Supplementary Note: Sequential side-chain swaps in a three-helix minibinder against the bacterial ribonuclease VapC

The target was ribonuclease VapC from Bacteria, the toxin half of a toxin–antitoxin pair; the sequence used may be one domain of it.

Target sequence: MYLCDVNIYINAHREENVGYEFYHHWLTEQLSSSETFLYCDWILSAFIRIVTHPRIYKTPTPLEQAIAFTNTVRSQPNALGIMPGARHWQIFEKLCLESQTVGNLVPDASLAALAIESDAVWVSADADFKRFEPILTWQWLPPK

The binder was a 71-residue minibinder.

Starting binder sequence: QITAQELKEVFARIFQELRDNGYTEEEAVRFFRREFRREFGDDFLSKLDPEGLALYRRFRRALRRYVRRRQ

The predicted pose of the binder on its target:
Amino acid sequence: MYLCDVNIYINAHREENVGYEFYHHWLTEQLSSSETFLYCDWILSAFIRIVTHPRIYKTPTPLEQAIAFTNTVRSQPNALGIMPGARHWQIFEKLCLESQTVGNLVPDASLAALAIESDAVWVSADADFKRFEPILTWQWLPPK
Amino acid sequence: QITAQELKEVFARIFQELRDNGYTEEEAVRFFRREFRREFGDDFLSKLDPEGLALYRRFRRALRRYVRRRQ
Repeated sequence: MYLCDVNIYINAHREENVGYEFYHHWLTEQLSSSETFLYCDWILSAFIRIVTHPRIYKTPTPLEQAIAFTNTVRSQPNALGIMPGARHWQIFEKLCLESQTVGNLVPDASLAALAIESDAVWVSADADFKRFEPILTWQWLPPK
Repeated sequence: QITAQELKEVFARIFQELRDNGYTEEEAVRFFRREFRREFGDDFLSKLDPEGLALYRRFRRALRRYVRRRQ
């Protein structure tokens, strides 16, 4: 099962982003695959915030298009919504302490804990998730 | 008759239960079948079209994989 970071969705959505064709094809393939695809509404709401932000993009995604993209993900037959469960906070604490995660990296530990709790393969373009190995199973998909 | 969304909703509840509690693989498979029977009736498998049956089997496979890795 895959769980994608927000940067995977952004890069699969924004045609001007480096690697768009790769991320778009990759995401489309996973959403149509035989494997369960996990999503979290926190991550999808962060996607909407980022792609509609006029201080991040010169031509922001219109709100209706951003919502339509997230609804395409959420509606796939193999797509399953998850939220933090009973073990999420305990896993999060362990990651922070063992990896000495502080400051702006603390939200990354929360995302990693979500993937670990669900036994998901975390997928991100951000190399910083390497700090949570070997507890986190993840696939690094850098911009190409 | 039974939609992909209805199957997903049942499986989401099952998966949440398995994340929150310890189950053996046998217990998890028994719980999985029981929850689908409770929601859709004892004959629910006969009510699934080919796509629904494929989705049910994918969910059961994902559940078994999850529980095995936790044991």

The structures, and every effect on binding reported here, came from a prediction model; they are plausible estimates, and nothing was measured.

The target site combined a nonpolar patch (Met1, Leu80, Ile82), a loop around Pro77, and charged residues including Glu35, Arg87, Glu117 and Asp119. In the starting model, binder helix 1 covered the patch with Phe11 and Phe15. On the same helix, the Lys8 side chain hydrogen-bonded to the target backbone at Arg74, Gln76 and Ala79, Arg19 paired with Glu117, and Asp20 hydrogen-bonded to the backbone of Ala86. Helix 3 added Arg58, Arg65, Tyr66, Arg69 and Arg70. Each mutant below was built on the baseline, meaning the best design up to that point.

Mutant 1. When p.Arg69Ile and p.Arg70Gln were put into helix 3 of the binder, predicted affinity for the target rose by a wide margin, and the pair became the baseline. Arg69 had formed a salt bridge with target Asp119, whereas Ile69 only packed against it. Arg70 had sat close to target Arg87, and Gln70 made little contact there. Relief of that like-charge clash may have helped. Phe15 also gained Leu38, and Leu55 gained Pro77, while Arg65 lost its salt bridge with Glu35.

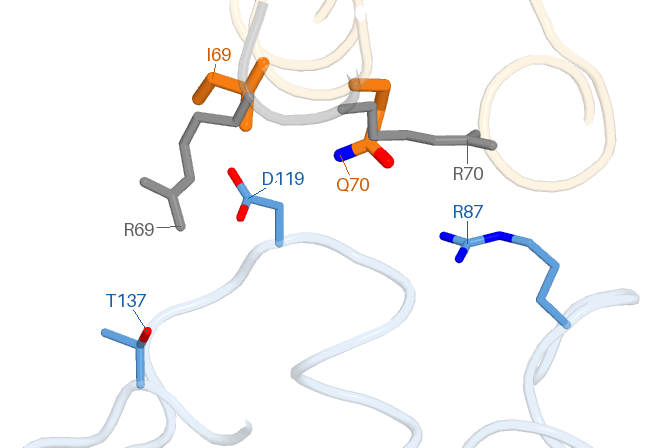
Close-up of p.Arg69Ile and p.Arg70Gln near target Arg87 and Asp119, with old side chains in gray, new ones in orange and target residues in blue. Here and below, any dashes link polar atoms that lie close in one sampled model; the text follows the consensus of the predictions, so the two can differ.

Mutant 2. The p.Arg19Tyr, p.Leu55Asp variant was set against the baseline, and its predicted binding was found to be far inferior; the baseline stood. Arg19, on helix 1, had paired with target Glu117, hydrogen-bonded to Ser118 and the Met83 backbone, and packed on Ile82. Leu55, on helix 3, had rested on Pro77. The model found no reliable placement for the mutant. Tyr19 carries no positive charge to answer Glu117, a likely part of the loss.

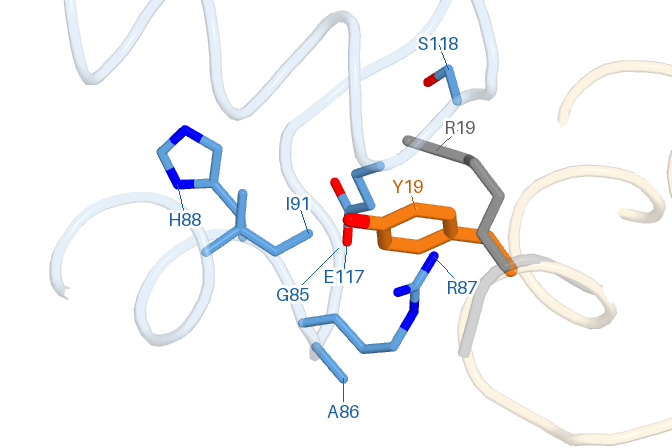
Close-up of p.Arg19Tyr, laid onto the earlier design's pose, near target Arg87, Glu117 and Ser118.

Mutant 3. Probably, p.Arg19Ala with p.Arg58Tyr left the binder binding the target much less tightly, so neither swap was kept. Arg19 had the same contacts as before, and Arg58 on helix 3 had packed on target Ser34. Neither replacement could be placed with confidence. Ala19 is short and uncharged, so it presumably could not replace the arginine's contacts with Glu117 and Ser118.

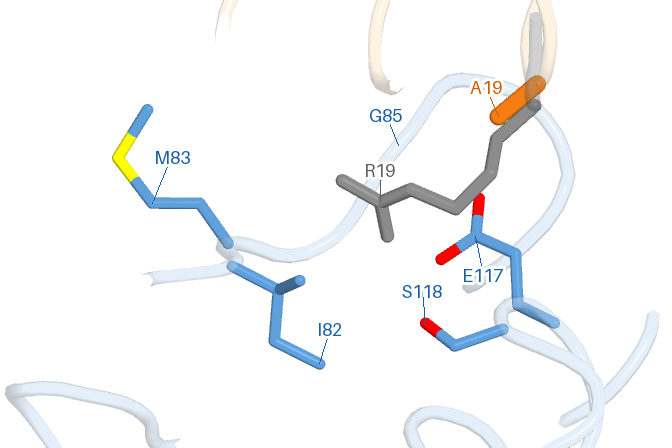
Close-up of p.Arg19Ala, laid onto the earlier design's pose, near target Ile82, Met83, Glu117 and Ser118.

Mutant 4. For the binder in complex with the target, p.Phe15Ile plus p.Ile69Val was modelled as a strongly affinity-reducing change, and the baseline was retained. Phe15, on helix 1, had reached target Met1, Leu38, Leu80, Ile82 and Ser118; Ile69 had packed on Asp119. The predicted complex lost its definition. Ile15 is nonpolar but lacks the aromatic ring, which may be what this broad patch needs.

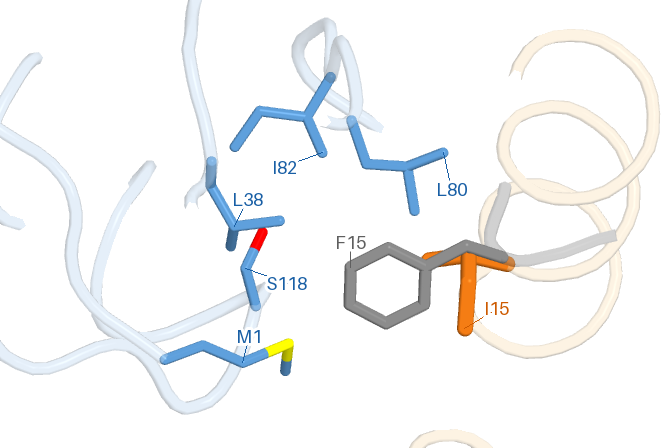
Close-up of p.Phe15Ile, laid onto the earlier design's pose, near target Met1, Leu38, Leu80, Ile82 and Ser118.

Mutant 5. When p.Ala12Tyr and p.Ala62Val were put into the binder, predicted affinity for the target fell sharply, and both were dropped. Ala12, on helix 1, had packed on target Leu80, and Ala62, on helix 3, had only brushed Thr36. No trustworthy arrangement was returned. Both new side chains are larger, and tyrosine much larger, so crowding is a reasonable suspicion.

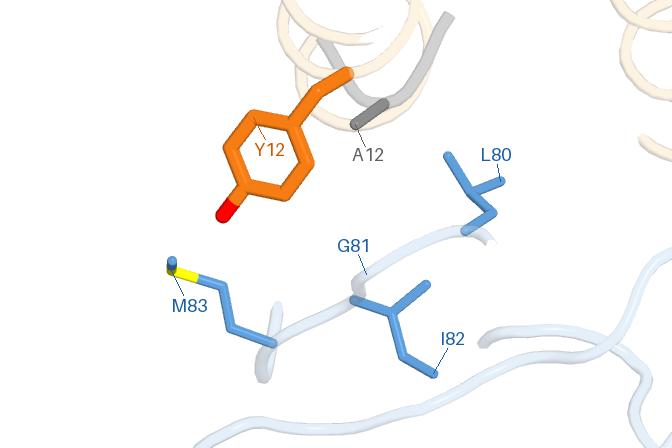
Close-up of p.Ala12Tyr near target Leu80, Gly81, Ile82 and Met83.

Mutant 6. The p.Lys8Phe, p.Arg19Trp variant was set against the baseline, and its predicted binding was far inferior; the baseline did not change. Lys8 had hydrogen-bonded to the target backbone at Arg74, Gln76 and Ala79 and packed on Pro77, while Arg19 had held Glu117. The binding pose became uncertain. Both swaps replaced a positive charge with an uncharged aromatic ring, which probably cost these polar contacts.

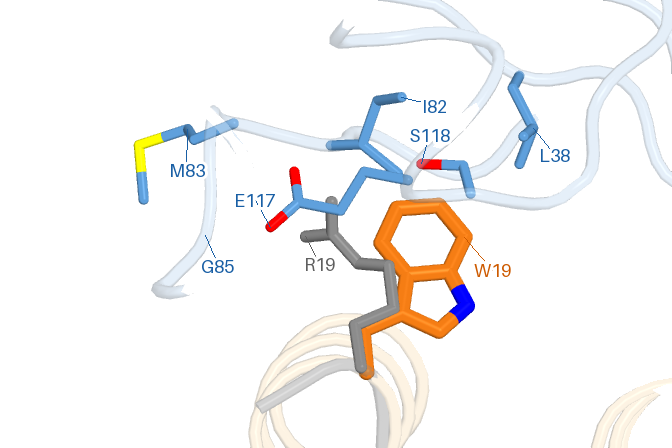
Close-up of p.Arg19Trp, laid onto the earlier design's pose, near target Leu38, Ile82, Glu117 and Ser118.

Mutant 7. Probably, p.Tyr66Lys with p.Ile69Leu left the binder binding the target much less tightly, and the baseline was kept. Tyr66, on helix 3, had hydrogen-bonded to the target backbone at Glu117 and packed on Ser118 and Asp119; Ile69 had also packed on Asp119. The model could not settle the mutant at the site. Lys66 brought a charge but no aromatic surface, which may have weakened the packing.

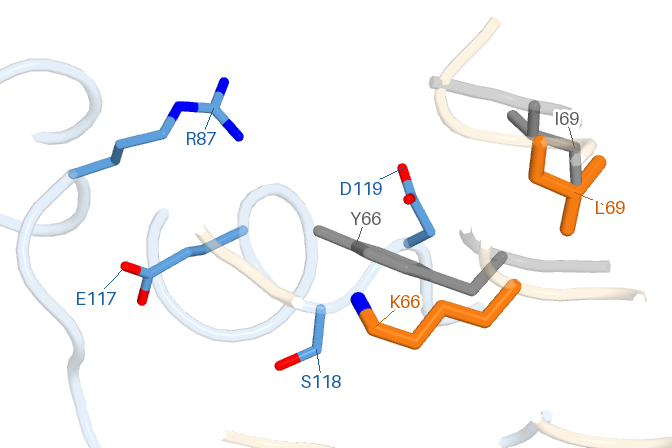
Close-up of p.Tyr66Lys and p.Ile69Leu near target Arg87, Glu117, Ser118 and Asp119.

Mutant 8. For the binder in complex with the target, p.Tyr66Trp plus p.Ile69Lys was predicted to be an affinity-enhancing change, by a clear margin, and became the baseline. Trp66 kept the packing on Ser118 and Asp119, added Met1, and hydrogen-bonded to the Ser118 backbone instead of that of Glu117. Lys69 formed a salt bridge with Asp119, and Gln70 gained a hydrogen bond to the same residue. Phe59 lost its packing on Thr36. The larger aromatic surface and the new opposite charge both suit their surroundings, but their shares were not separated.

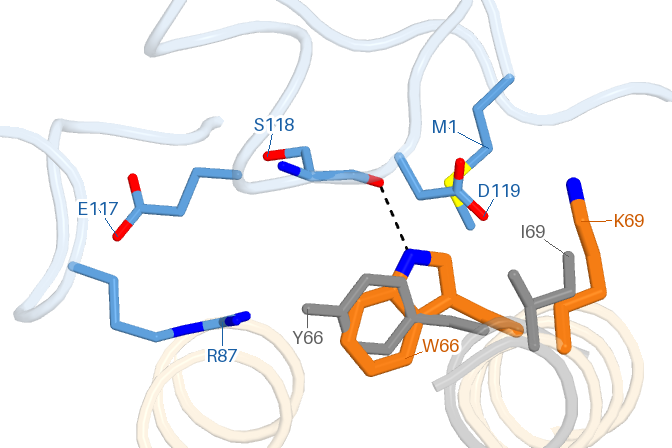
Close-up of p.Tyr66Trp and p.Ile69Lys near target Met1, Glu117, Ser118 and Asp119.

Mutant 9. When p.Phe11Leu and p.Phe32Leu were put into the binder, predicted affinity for the target fell greatly, and the baseline remained. Phe11, on helix 1, had only grazed target Leu80, and Phe32, on helix 2, had no steady target contact. The complex was nevertheless no longer predicted with confidence. The contacts do not explain so large a loss.

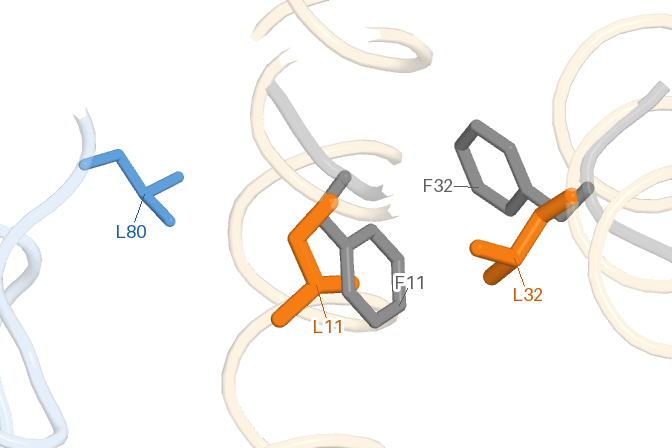
Close-up of p.Phe11Leu near target Leu80.

Mutant 10. The p.Ala4Leu, p.Leu55Val variant was set against the baseline, and its predicted binding was found to be clearly superior; it became the baseline. Ala4, near the start of helix 1, had made no steady contact, whereas Leu4 packed on target Pro77. Leu55 had packed on that same proline, and Val55 merely skimmed it. Phe59 regained Thr36. Leu4 presumably supplied the nonpolar cover that Val55 gave up.

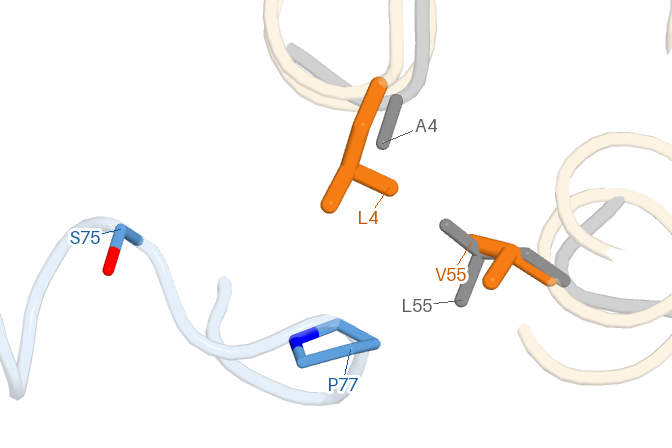
Close-up of p.Leu55Val and p.Ala4Leu near target Ser75 and Pro77.

Mutant 11. Probably, p.Phe15Met with p.Gln70Phe left the binder binding the target far less tightly, and the swaps were discarded. Phe15 had again covered Met1, Leu38, Leu80, Ile82 and Ser118, and Gln70 had hydrogen-bonded to Asp119. No dependable pose emerged. Met15, like Ile15 earlier, is nonpolar without a ring, so greasiness alone may not be enough here.

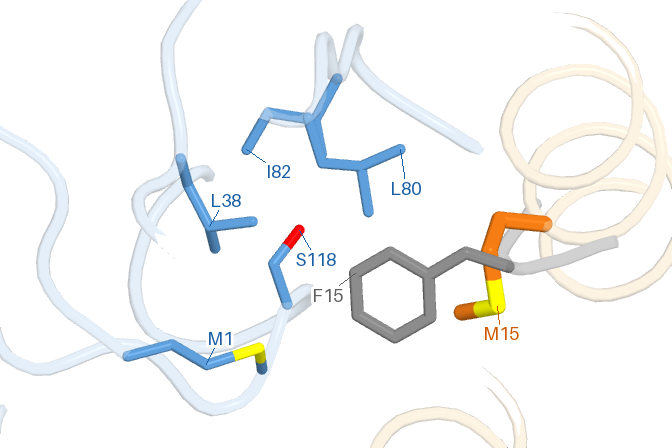
Close-up of p.Phe15Met near target Met1, Leu38, Leu80, Ile82 and Ser118.

Mutant 12. For the binder in complex with the target, p.Asp20Gln plus p.Leu63Gln was predicted to be a strongly affinity-reducing change, leaving the baseline in place. Gln20 still packed on target Ala86 but lost the hydrogen bond to its backbone. Gln63 shifted a light touch from Met1 to Leu80. Phe15 lost Met1, Trp66 lost Asp119, and Gln70 lost its hydrogen bond to Asp119. Asp20 had sat near the like-charged Glu117, yet removing that charge brought no predicted gain, perhaps because the hydrogen bond mattered more.

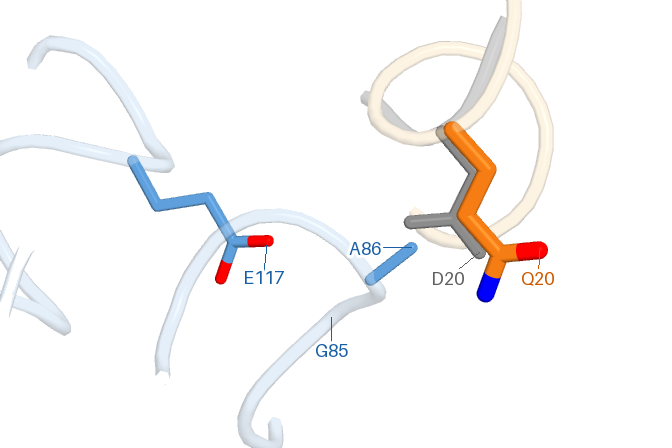
Close-up of p.Asp20Gln near target Gly85, Ala86 and Glu117.

Mutant 13. When p.Phe11Leu and p.Gln70Phe were put into the binder, predicted affinity for the target dropped steeply, and neither was carried forward. Leu11 grazed Leu80 much as Phe11 had. Phe70 found no steady partner where Gln70 had hydrogen-bonded to Asp119, as expected of a nonpolar ring beside an acid. Phe15 lost Leu38 and Trp66 lost Met1, although Gln16 gained a hydrogen bond to the Met83 backbone.

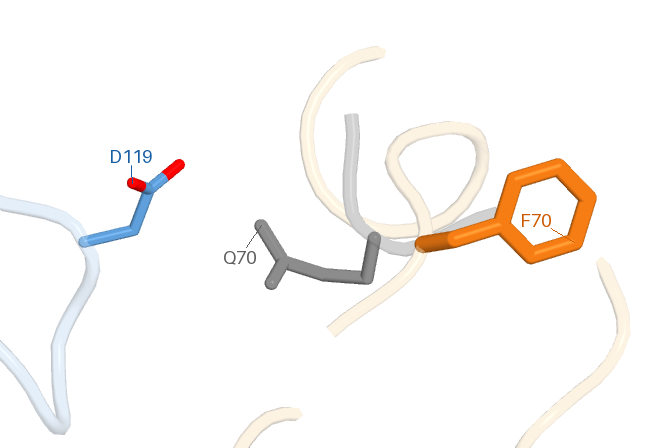
Close-up of p.Gln70Phe near target Asp119.

Mutant 14. The p.Lys8Arg, p.Glu51Asp variant was set against the baseline, and its predicted binding was far inferior, so the baseline held its place. Arg8 hydrogen-bonded to the target backbone at Ser75 and Gln76, giving up Arg74 and Ala79. Asp51 lost a faint touch on Pro77. Leu4, Phe15 and Trp66 lost Pro77, Leu38 and Ser118 respectively, while Phe59 gained Ala79. Arginine keeps the charge but is bulkier, so charge alone probably does not define this position.

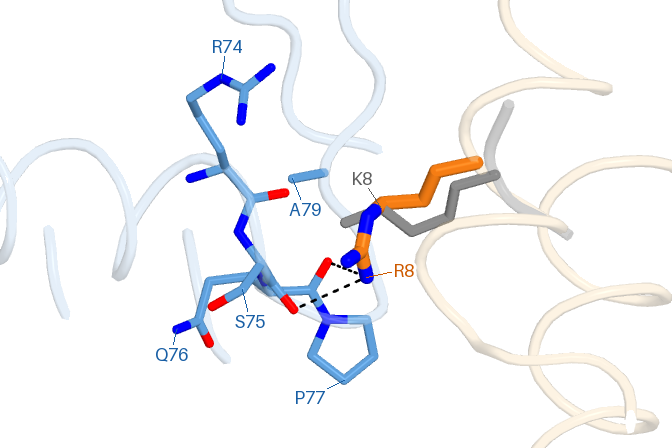
Close-up of p.Lys8Arg near target Arg74, Ser75, Gln76, Pro77 and Ala79.

Mutant 15. Probably, p.Lys8Phe with p.Lys69Arg left the binder binding the target much less tightly, and the baseline was unchanged. Lys8 had made its three backbone hydrogen bonds, while Lys69 by this stage only lightly touched Asp119. The mutant's placement was unreliable. The Phe8 side chain cannot hydrogen-bond, a likely contributor.

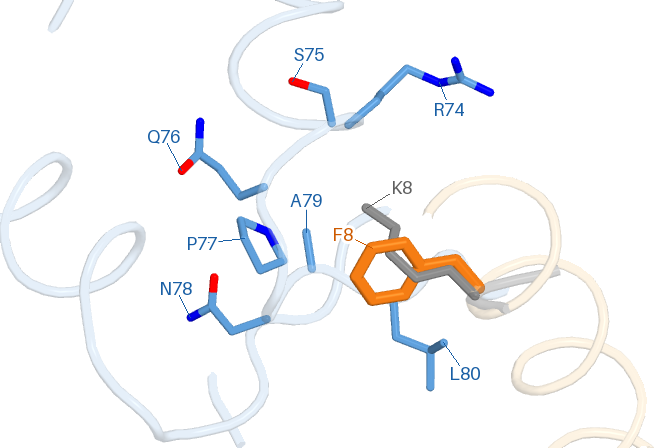
Close-up of p.Lys8Phe, laid onto the earlier design's pose, near target Arg74, Gln76, Pro77 and Ala79.

Mutant 16. For the binder in complex with the target, p.Lys8Met plus p.Phe59Glu was modelled as a severely affinity-reducing change, and it was set aside. Lys8 had held the same backbone positions, and Phe59, on helix 3, had packed on target Thr36, Asn78 and Leu80. The model lost a clear binding mode. Met8 has no charge, and Glu59 puts one where a nonpolar ring had been; either could have contributed.

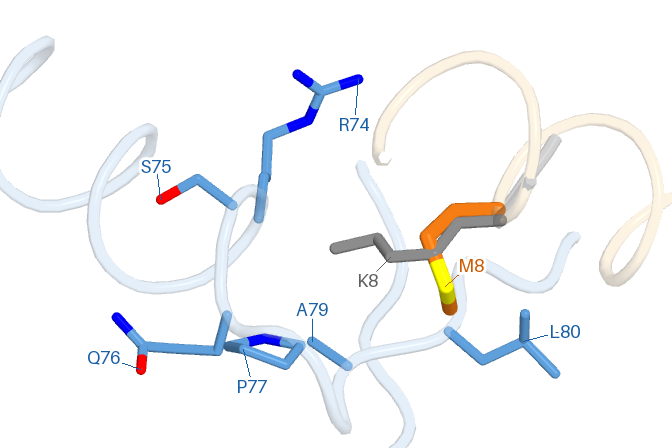
Close-up of p.Lys8Met, laid onto the earlier design's pose, near target Arg74, Gln76, Pro77 and Ala79.

Mutant 17. When p.Arg19Glu and p.Asp20Ala were put into the binder, predicted affinity for the target fell heavily, and the baseline again stood. Arg19 had paired with Glu117, and Asp20 had hydrogen-bonded to the Ala86 backbone. No convincing complex was predicted. Glu19 would set a negative charge against Glu117, a probable source of repulsion.

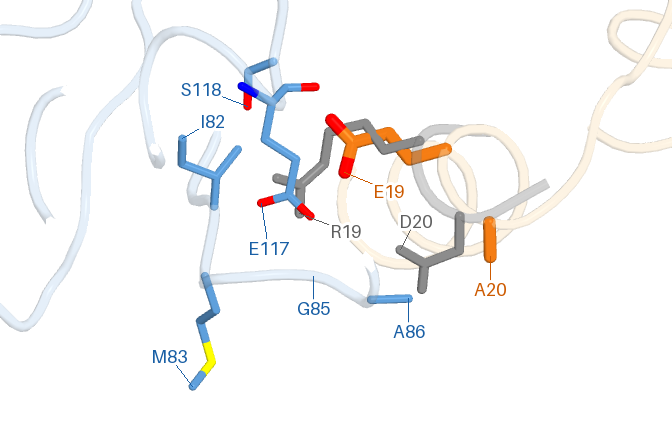
Close-up of p.Arg19Glu and p.Asp20Ala, laid onto the earlier design's pose, near target Met83, Ala86, Glu117 and Ser118.

The best design overall was therefore the baseline set by mutant 10. Relative to the start it carried p.Ala4Leu, p.Leu55Val, p.Tyr66Trp, p.Arg69Lys and p.Arg70Gln, and its predicted binding was far better.

Final binder sequence: QITLQELKEVFARIFQELRDNGYTEEEAVRFFRREFRREFGDDFLSKLDPEGLAVYRRFRRALRRWVRKQQ

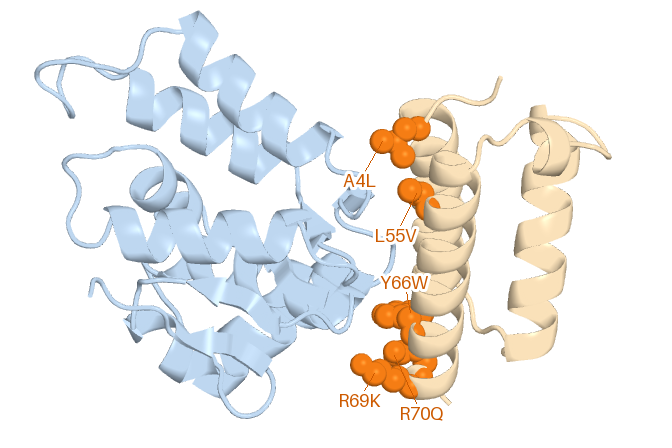
The whole final complex, with the target in pale blue, the binder in pale orange and the side chains that differ from the start as orange spheres.

What this target wants from a binder, as far as the predictions go, is a helix 1 that combines aromatic and charged anchors. They favor Phe at position 15 over the nonpolar patch, since Ile and Met both accompanied large losses. They favor Arg at 19, facing Glu117, where Tyr, Ala, Trp and Glu all fared badly. They favor Lys at 8 over Phe, Met or even Arg, and Asp at 20 over Gln or Ala. All of these swaps were made in pairs, so the evidence for any single position is suggestive, though it repeats across different partners.

On helix 3, the predictions favor a broad aromatic at 66, with Trp in the best design and Lys disfavored, and a polar, uncharged Gln at 70, near both Arg87 and Asp119, rather than Phe. Position 69 is less certain: Ile and then Lys arrived in improved pairs, but the Lys69 contact with Asp119 later faded. Leu at 4 offers nonpolar cover for Pro77, and Phe59 looks worth keeping. The predictions advise against losing the positive charge opposite Glu117, placing positive charge close to Arg87, and adding bulk at Ala12, the last resting on a single paired test.